Editing a minibinder against the ribosomal silencing factor RsfS

The target is RsfS from Actinomycetota, a ribosomal silencing factor that binds the large ribosomal subunit and keeps it from joining the small one. The site spans the face of a β-sheet and the short helices and loops around it, mixing hydrophobic side chains with charged ones.

Target sequence: MTSRASLDNLPQLLLAAAQGAADLQATDLLALDVGDVLGITDWFLVASSSNTRQVRRVAEEVEVAVKGAGGDGPLRIEGMEDARWILLDFGMFVVHIFHDETRSFYDIERLWSDVPKISFDADGNPIS

The starting binder is a helical protein of 93 residues: MRSWEEIEKELEEIFEEIPDETEESAEKYGYTLEEYKEDIKEFIREIGKYSSDLRENLSDEEFREALKRIVKMIVDGLGPILVRFREKRKEKQ

Co-folded model of the target and the binder:
């Protein structure tokens, strides 16, 4: 399997998800290239919000944005009830939306510290 | 880096510290407790190749705390990932 660190490797649907999250002012958007690690999905997209209502709103907008870009809805959604950590499994990528406090506690990106990563600006555009 | 035997021993101790949470998560995803623990161990074994926390020269206490955080993260929120990880492993059998 080849390393995918460049912007050219980001899926179009993942970019739509990131844009949807940024439109609702989610912060600390980060894509983790996990495809070589587990072989079950290619990317994690991670995002944060400061309260559970907004976490839930971001998750809903991600679903809308992916559909609007021609994608299917998620295969699985977890955590919507509590909205401190919502997981949206789109198959080829997985979106993780955290309450800020919960993200700081788990530090999910540290677990995959050696995988390629792509950050996003406030408008939802990837930064190389 | 610590041996897998050392890591596995620490994981068993950590499971003993959060038995209710681990069992509850196992039931949610249709696992026996023992199957779930084994899947978590294999998941950690695979991600350890890509995690500096598992490769760093940490004190015994710091390493245990890092490992405990990882186990708790898996139990609290990565169940869907483990389901897919288990399915992939079954295809190899």
């Amino acid at each position: 399997m080849t390393s995918r660190a460049s912007l050219d490797n980001l899926p179009q649907l993942l970019l739509a998800a990131a844009q949807g999250a940024a439109d609702l002012q989610a912060t600390d958007l980060l894509a983790l290239d996990v495809g070589d690690v587990l072989g079950i999905t290619d990317w994690f997209l991670v995002a944060s919000s400061s309260n559970t209502r907004q976490v839930r709103r971001v998750a809903e907008e991600v679903e809308v944005a992916v559909k609007g870009a021609g994608g299917d809805g998620p295969l699985r959604i977890e955590g919507m009830e509590d909205a401190r950590w919502i997981l949206l499994d789109f198959g080829m990528f997985v979106v993780h939306i955290f309450h800020d406090e919960t993200r700081s506690f788990y530090d999910i990106e540290r677990l995959w510290s050696d995988v390629p990563k792509i950050s996003f600006d406030a408008d939802g555009n990837p930064i190389s | 880096m610590r041996s897998w035997e050392e890591i596995e021993k620490e994981l068993e101790e950590i499971f003993e510290e959060i038995p209710d949470e681990t069992e509850e998560s196992a039931e949610k995803y249709g696992y026996t407790l023992e199957e779930y623990k084994e899947d978590i161990k294999e998941f950690i074994r695979e991600i350890g190749k890509y995690s500096s926390d598992l490769r760093e020269n940490l004190s015994d206490e710091e390493f245990r705390e890092a490992l405990k955080r990882i186990v708790k993260m898996i139990v609290d929120g990565l169940g869907p990932i483990l389901v897919r990880f288990r399915e992939k492993r079954k295809e190899k059998q």

All structures and binding effects here come from computation, with nothing measured. Every edit is made in the binder, and each step is compared with the reference, the best design up to that point.

Step 1 is Lys72Met/Ile81Tyr, and the modelled interface deteriorates. Methionine lies against target Phe105, as lysine did. In the binder's fifth helix, Ile81 rests on target Phe44, Leu87 and Val94, whereas tyrosine trades Leu87 for Ile40. A large, polar-tipped ring may suit this hydrophobic patch poorly, though the two edits cannot be separated.

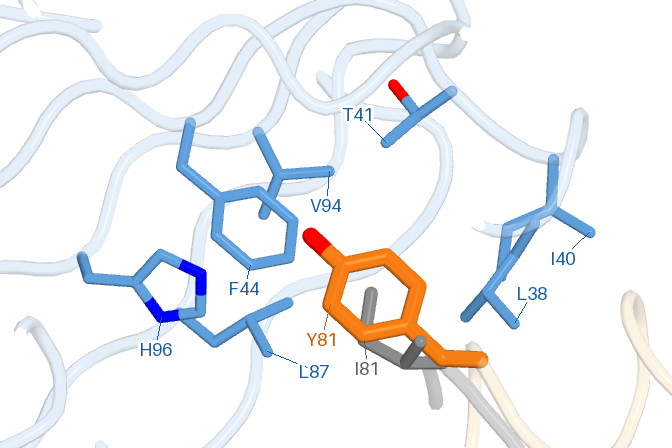
Ile81Tyr near target Ile40, Phe44, Leu87 and Val94, with the old side chain gray, the new one orange and target residues blue. Only one of the repeated predictions is pictured each time, with dashes for its possible hydrogen bonds; only those that persist from model to model count as bonds in the text.

With Lys72Arg, in step 2, computed binding is essentially unchanged. Arginine keeps the charge on the fourth helix but only grazes target Phe105 and Tyr106, so the lysine's closer contact with Phe105 seems dispensable.

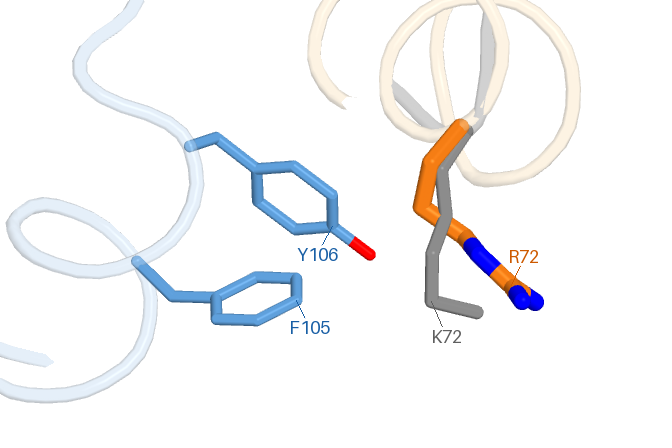
Lys72Arg beside target Phe105 and Tyr106.

Step 3, Ser51Leu/Asp76Arg, is predicted to bind worse. Ser51, in the loop after the binder's third helix, hydrogen-bonds to the backbone of target Leu111. Leucine touches Leu111 and Trp112 but cannot make that bond, and neighboring backbone bonds to target Ser113 and Asp114 also go. The new arginine retains the aspartate's hydrogen bond to target Tyr106, which makes the loop edit the likelier cause.

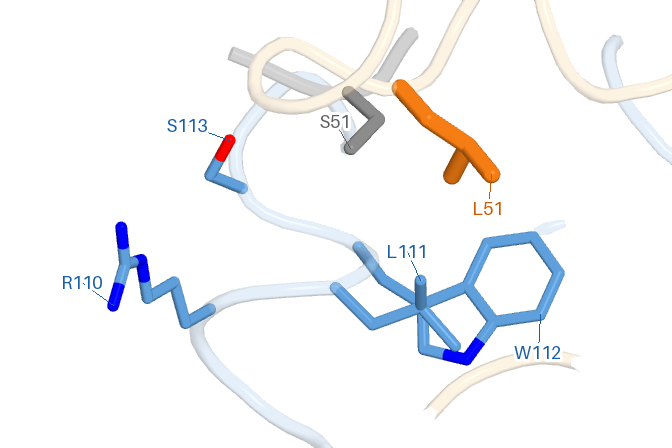
Ser51Leu with target Arg110, Leu111, Trp112 and Ser113.

Step 4 is Ser51Asn, and the modelled interface improves. Where serine bonded to the backbone of target Leu111, asparagine reaches that of both Arg110 and Leu111. Its longer amide side chain appears well matched to this exposed main chain. The design becomes the reference.

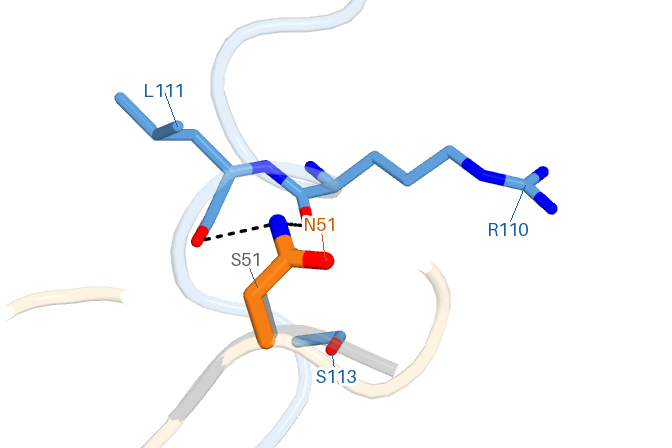
Ser51Asn with target Arg110, Leu111 and Ser113.

Computed binding goes down in step 5, with Phe43Tyr. Both rings lie on the third helix against target Leu38 and Trp112, so the contacts do not explain the loss. One possibility is that the hydroxyl is costly to bury there.

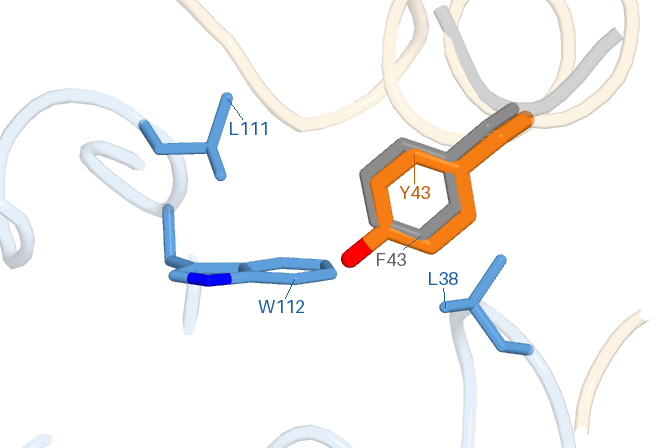
Phe43Tyr among target Leu38, Leu111 and Trp112.

Step 6, Tyr50Asn, leaves predicted binding about level, and the reference stands. Asparagine gives up the ring's packing against target Val37 and Val115 and the backbone bonds to Ser113 and Asp114. Binder Asn51 and Ser52 find new hydrogen bonds to those last two residues, which may compensate.

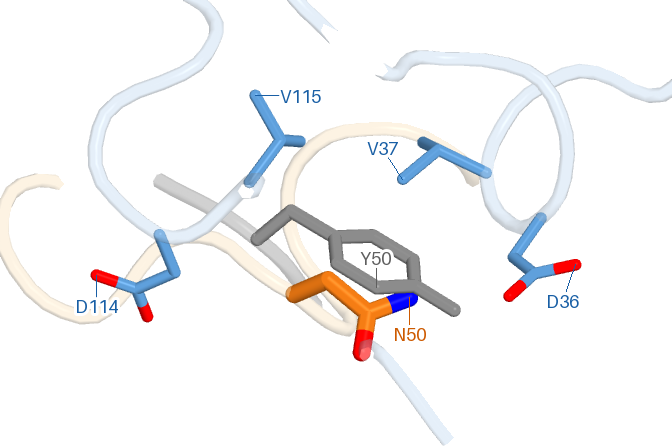
Tyr50Asn near target Asp36, Val37, Asp114 and Val115.

In step 7, Tyr29His/Ile47Asn/Val83Phe/Lys88Glu, the modelled interface deteriorates sharply. Ile47 sits among target Val37, Leu111 and Trp112. Asparagine bonds to Trp112 but loses Leu111, and a polar group in this greasy spot is a plausible liability. Glutamate also drops the lysine's contact with target Gly39, while histidine only brushes the target and phenylalanine leans on its Arg76. No single edit can be blamed.

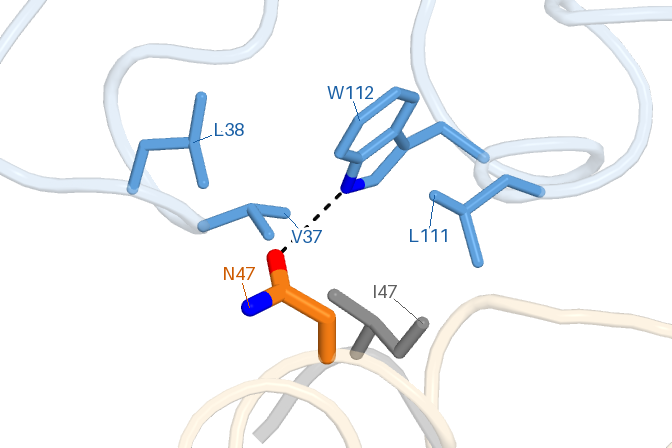
Ile47Asn among target Val37, Leu38, Leu111 and Trp112.

Step 8 brings Lys49Arg/Asp76Val/Gly77Asp/Lys88Tyr and is predicted to bind much worse. Valine loses the hydrogen bond to target Tyr106, and the new aspartate places a negative charge close to target Glu78, where glycine had no side chain. That repulsion may contribute. The arginine makes no lasting contact, and tyrosine covers target Gly39 and Ile40 as lysine did.

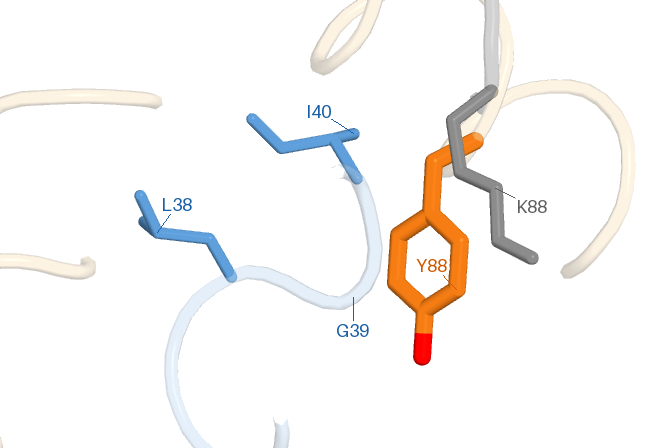
Lys88Tyr beside target Leu38, Gly39 and Ile40.

Phe43Leu, step 9, makes little difference to computed binding and is not kept. Leucine holds target Leu38 and lets go of Trp112. Taken with the tyrosine result, this suggests that a nonpolar side chain matters more here than an aromatic one.

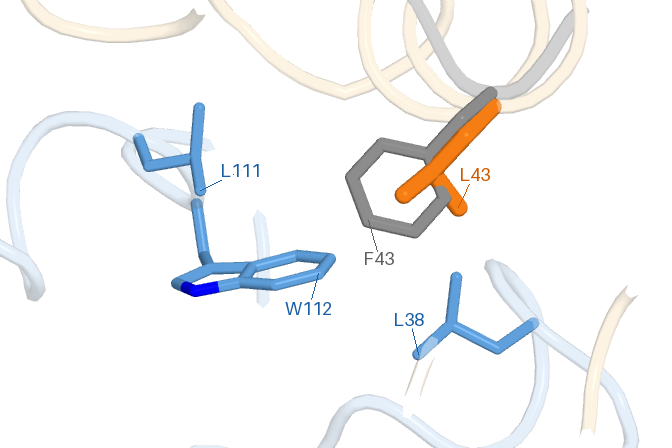
Phe43Leu with target Leu38, Leu111 and Trp112.

With Asn51Leu/Arg55Lys/Leu78Ile/Ile81Leu in step 10, computed binding falls steeply. Leucine at 51 forfeits the bonds to the backbone of target Arg110 and Leu111, and leucine at 81 shifts from target Leu87 and Val94 toward Ile40. Lysine preserves the salt bridge to target Asp114, and isoleucine stays on target Trp85. The lost backbone bonds are a reasonable suspect, though their effect is not isolated.

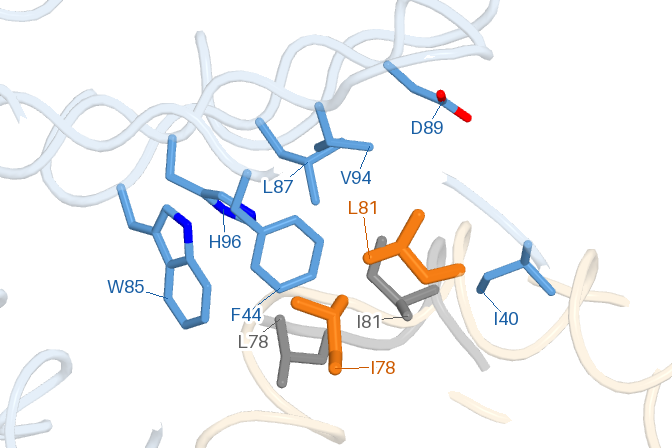
Ile81Leu and Leu78Ile with target Ile40, Phe44, Trp85, Leu87 and Val94.

Step 11, Glu13Lys/Thr22Val/Ala66Tyr/Lys72Leu, is predicted to bind better. Positions 13 and 22 have no stable contact with the target before or after, and leucine only skims target Phe105 and Tyr106. On the fourth helix, Ala66 was out of reach, but tyrosine lies along target Arg110 and hydrogen-bonds to its backbone. That is the most plausible source of the gain, although it is never tested alone. All four edits pass into the reference.

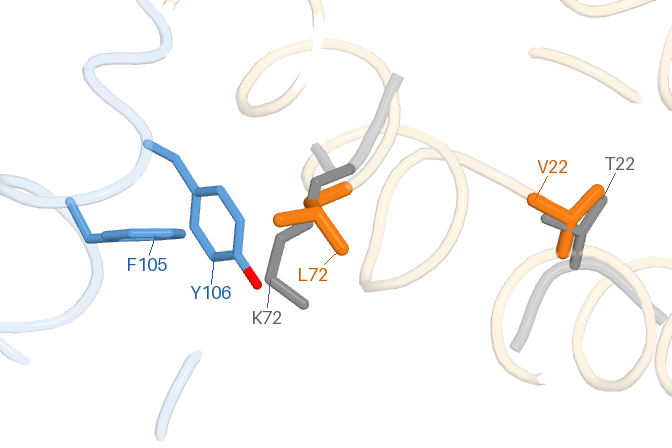
Lys72Leu and Thr22Val, with target Phe105 and Tyr106.

In step 12, Arg69Ile/Phe85Leu, computed binding goes up. Binder Arg69 touched target Phe105 and Tyr106 and bonded to the Phe105 backbone, but its charge sat close to target Arg110. Isoleucine keeps the Tyr106 contact without that repulsion. On the fifth helix, leucine meets target Ile40 where phenylalanine met Leu38. Either change could help, and both are carried forward.

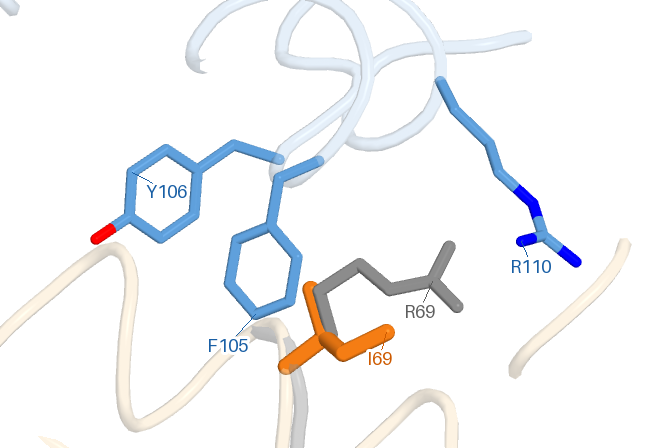
Arg69Ile near target Phe105, Tyr106 and Arg110.

The modelled interface deteriorates greatly in step 13, Asn51Tyr/Leu72His/Met73Leu/Leu85Val. Tyrosine touches target Leu111 but lacks the asparagine's backbone bonds, and binder Tyr66 loses its bond to target Arg110 as well. Leucine at 73 falls short of target Leu111, which methionine reached; histidine remains marginal and valine stays on target Ile40. The weakened hold on this stretch of backbone may be the main cost.

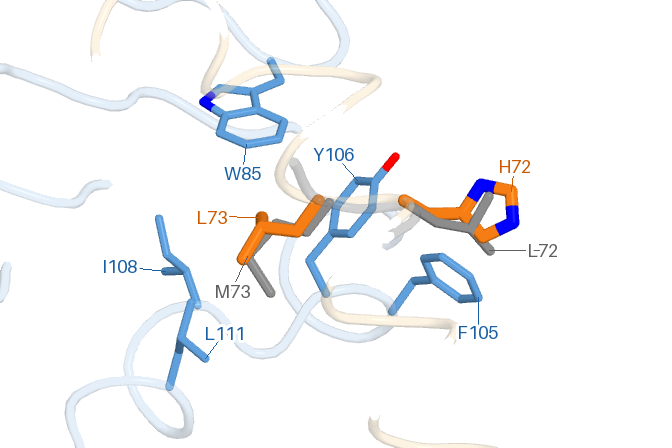
Met73Leu and Leu72His with target Trp85, Phe105, Tyr106, Ile108 and Leu111.

Step 14 is Leu78Lys, which is predicted to bind far worse. Leucine, early in the fifth helix, rests on target Trp85. Lysine leaves that ring for target Glu78, which in turn loses its salt bridge with binder Lys28 and its contact with binder Tyr29. The charged side chain apparently both removes a hydrophobic anchor and disturbs the arrangement around it.

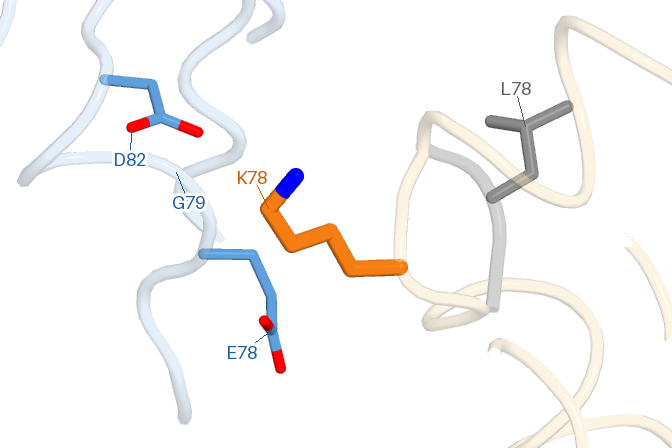
Leu78Lys near target Glu78, Gly79 and Asp82, with the old binder laid onto the new pose.

Computed binding drops with step 15, Leu72Tyr/Arg84Trp. Binder Arg84 forms a salt bridge with target Asp89 and a hydrogen bond to the backbone of target Ile40. Tryptophan spreads over these residues and over Thr41 and Gly91 but makes neither bond. Since tyrosine at 72 barely reaches the target, the lost polar pairing is the likelier explanation.

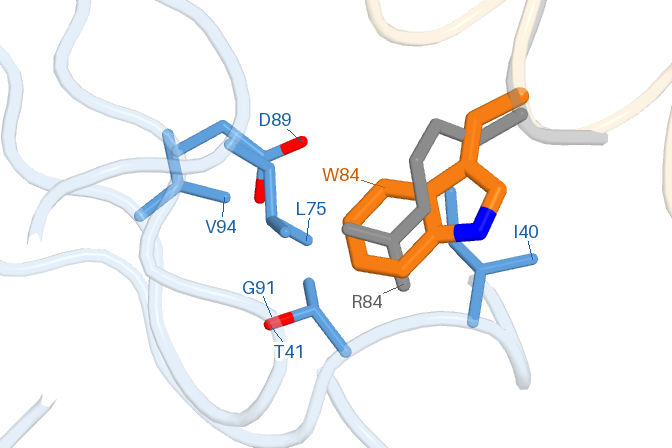
Arg84Trp among target Ile40, Thr41, Asp89 and Gly91.

Step 16, Phe43Tyr/Tyr50Arg/Ile69Ser/Asp76Leu, sends computed binding a long way down. Serine and leucine both make only glancing contact with target Tyr106, which Ile69 and Asp76 had held. Arginine retains the contacts with target Val37 and Val115. Uncovering Tyr106 may add to the cost of Phe43Tyr, which was already unfavorable alone.

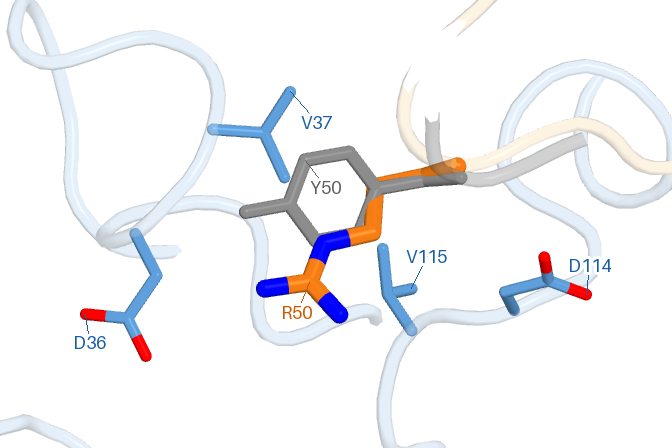
Tyr50Arg near target Asp36, Val37, Asp114 and Val115.

Step 17 combines Tyr29Glu/Phe43Leu/Leu78Lys/Leu85Met, and the modelled interface deteriorates severely. Lysine again abandons target Trp85, which could by itself account for the result. Glutamate gains a salt bridge to target Arg76 but replaces the tyrosine's hydrogen bond to target Glu78 with a like-charge approach. Leucine at 43 loosens from target Leu38, while methionine stays on target Ile40.

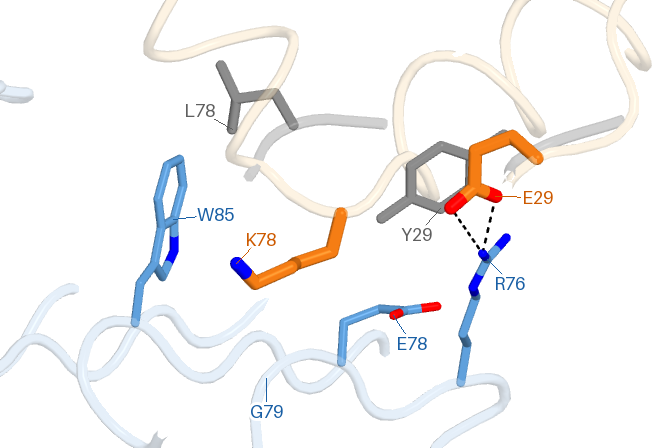
Leu78Lys and Tyr29Glu with target Arg76, Glu78, Gly79 and Trp85, the old binder laid onto the new pose.

With Asp76Ala in step 18, predicted binding holds steady, and the edit is not adopted. Alanine loses the hydrogen bond to target Tyr106 but nestles against that ring and target Trp85. The bond therefore seems replaceable, and its loss alone is unlikely to explain steps 8 and 16.

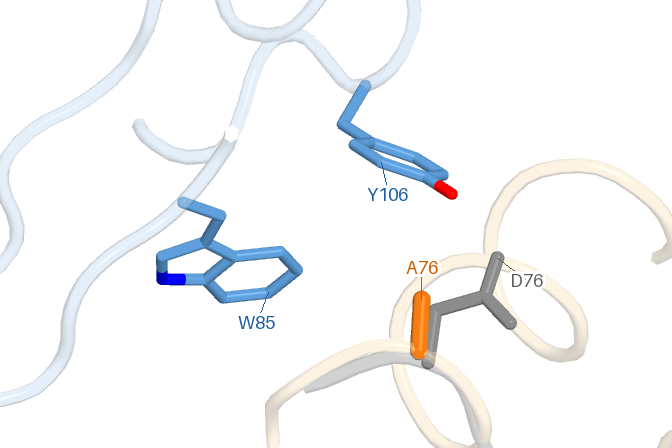
Asp76Ala beside target Trp85 and Tyr106.

Step 19, Ser52Lys/Met73Ala, leaves the modelled interface much as it was, so the reference remains. Alanine keeps target Trp85 and Tyr106 but cannot reach Ile108 or Leu111, while lysine lies against target Asp114, which serine only brushed. Either the methionine matters less than its reach suggests or the lysine offsets its loss.

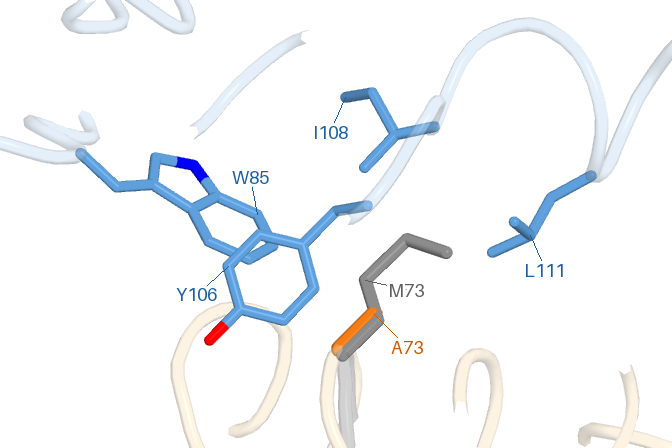
Met73Ala with target Trp85, Tyr106, Ile108 and Leu111.

The best design is the one from step 12, carrying Glu13Lys/Thr22Val/Ser51Asn/Ala66Tyr/Arg69Ile/Lys72Leu/Phe85Leu. It is predicted to bind far better than the start, with a confidently modelled interface.

Its sequence is: MRSWEEIEKELEKIFEEIPDEVEESAEKYGYTLEEYKEDIKEFIREIGKYNSDLRENLSDEEFREYLKIIVLMIVDGLGPILVRLREKRKEKQ

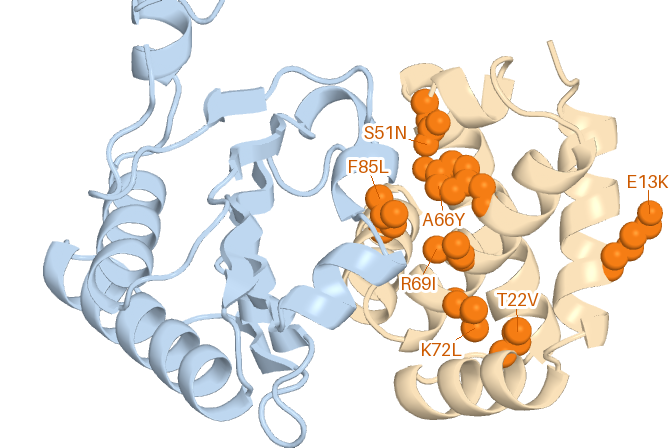
The whole final complex, with the target pale blue, the binder pale orange and the side chains that differ from the start as orange spheres.

The predictions favor a binder that covers the hydrophobic surface of RsfS and hydrogen-bonds to the exposed backbone beside it. Single edits give the clearest guidance: asparagine at binder position 51 for the backbone of target Arg110 and Leu111, a hydrophobic residue such as leucine at 78 for target Trp85, and phenylalanine or leucine at 43 for target Leu38. Grouped edits suggest, less firmly, tyrosine at 66 along target Arg110, isoleucine at 69 on target Tyr106, isoleucine at 47 and 81 in the patches around target Trp112 and Phe44, leucine at 85 on target Ile40, and arginine at 84 for target Asp89. Positions 50, 52, 72, 73 and 76 each tolerate at least one substitution.

The models disfavor lysine at 78 and tyrosine at 43. They probably also disfavor bulky residues at 51 that give up its backbone bonds, and like charges placed beside target Glu78 or Arg110.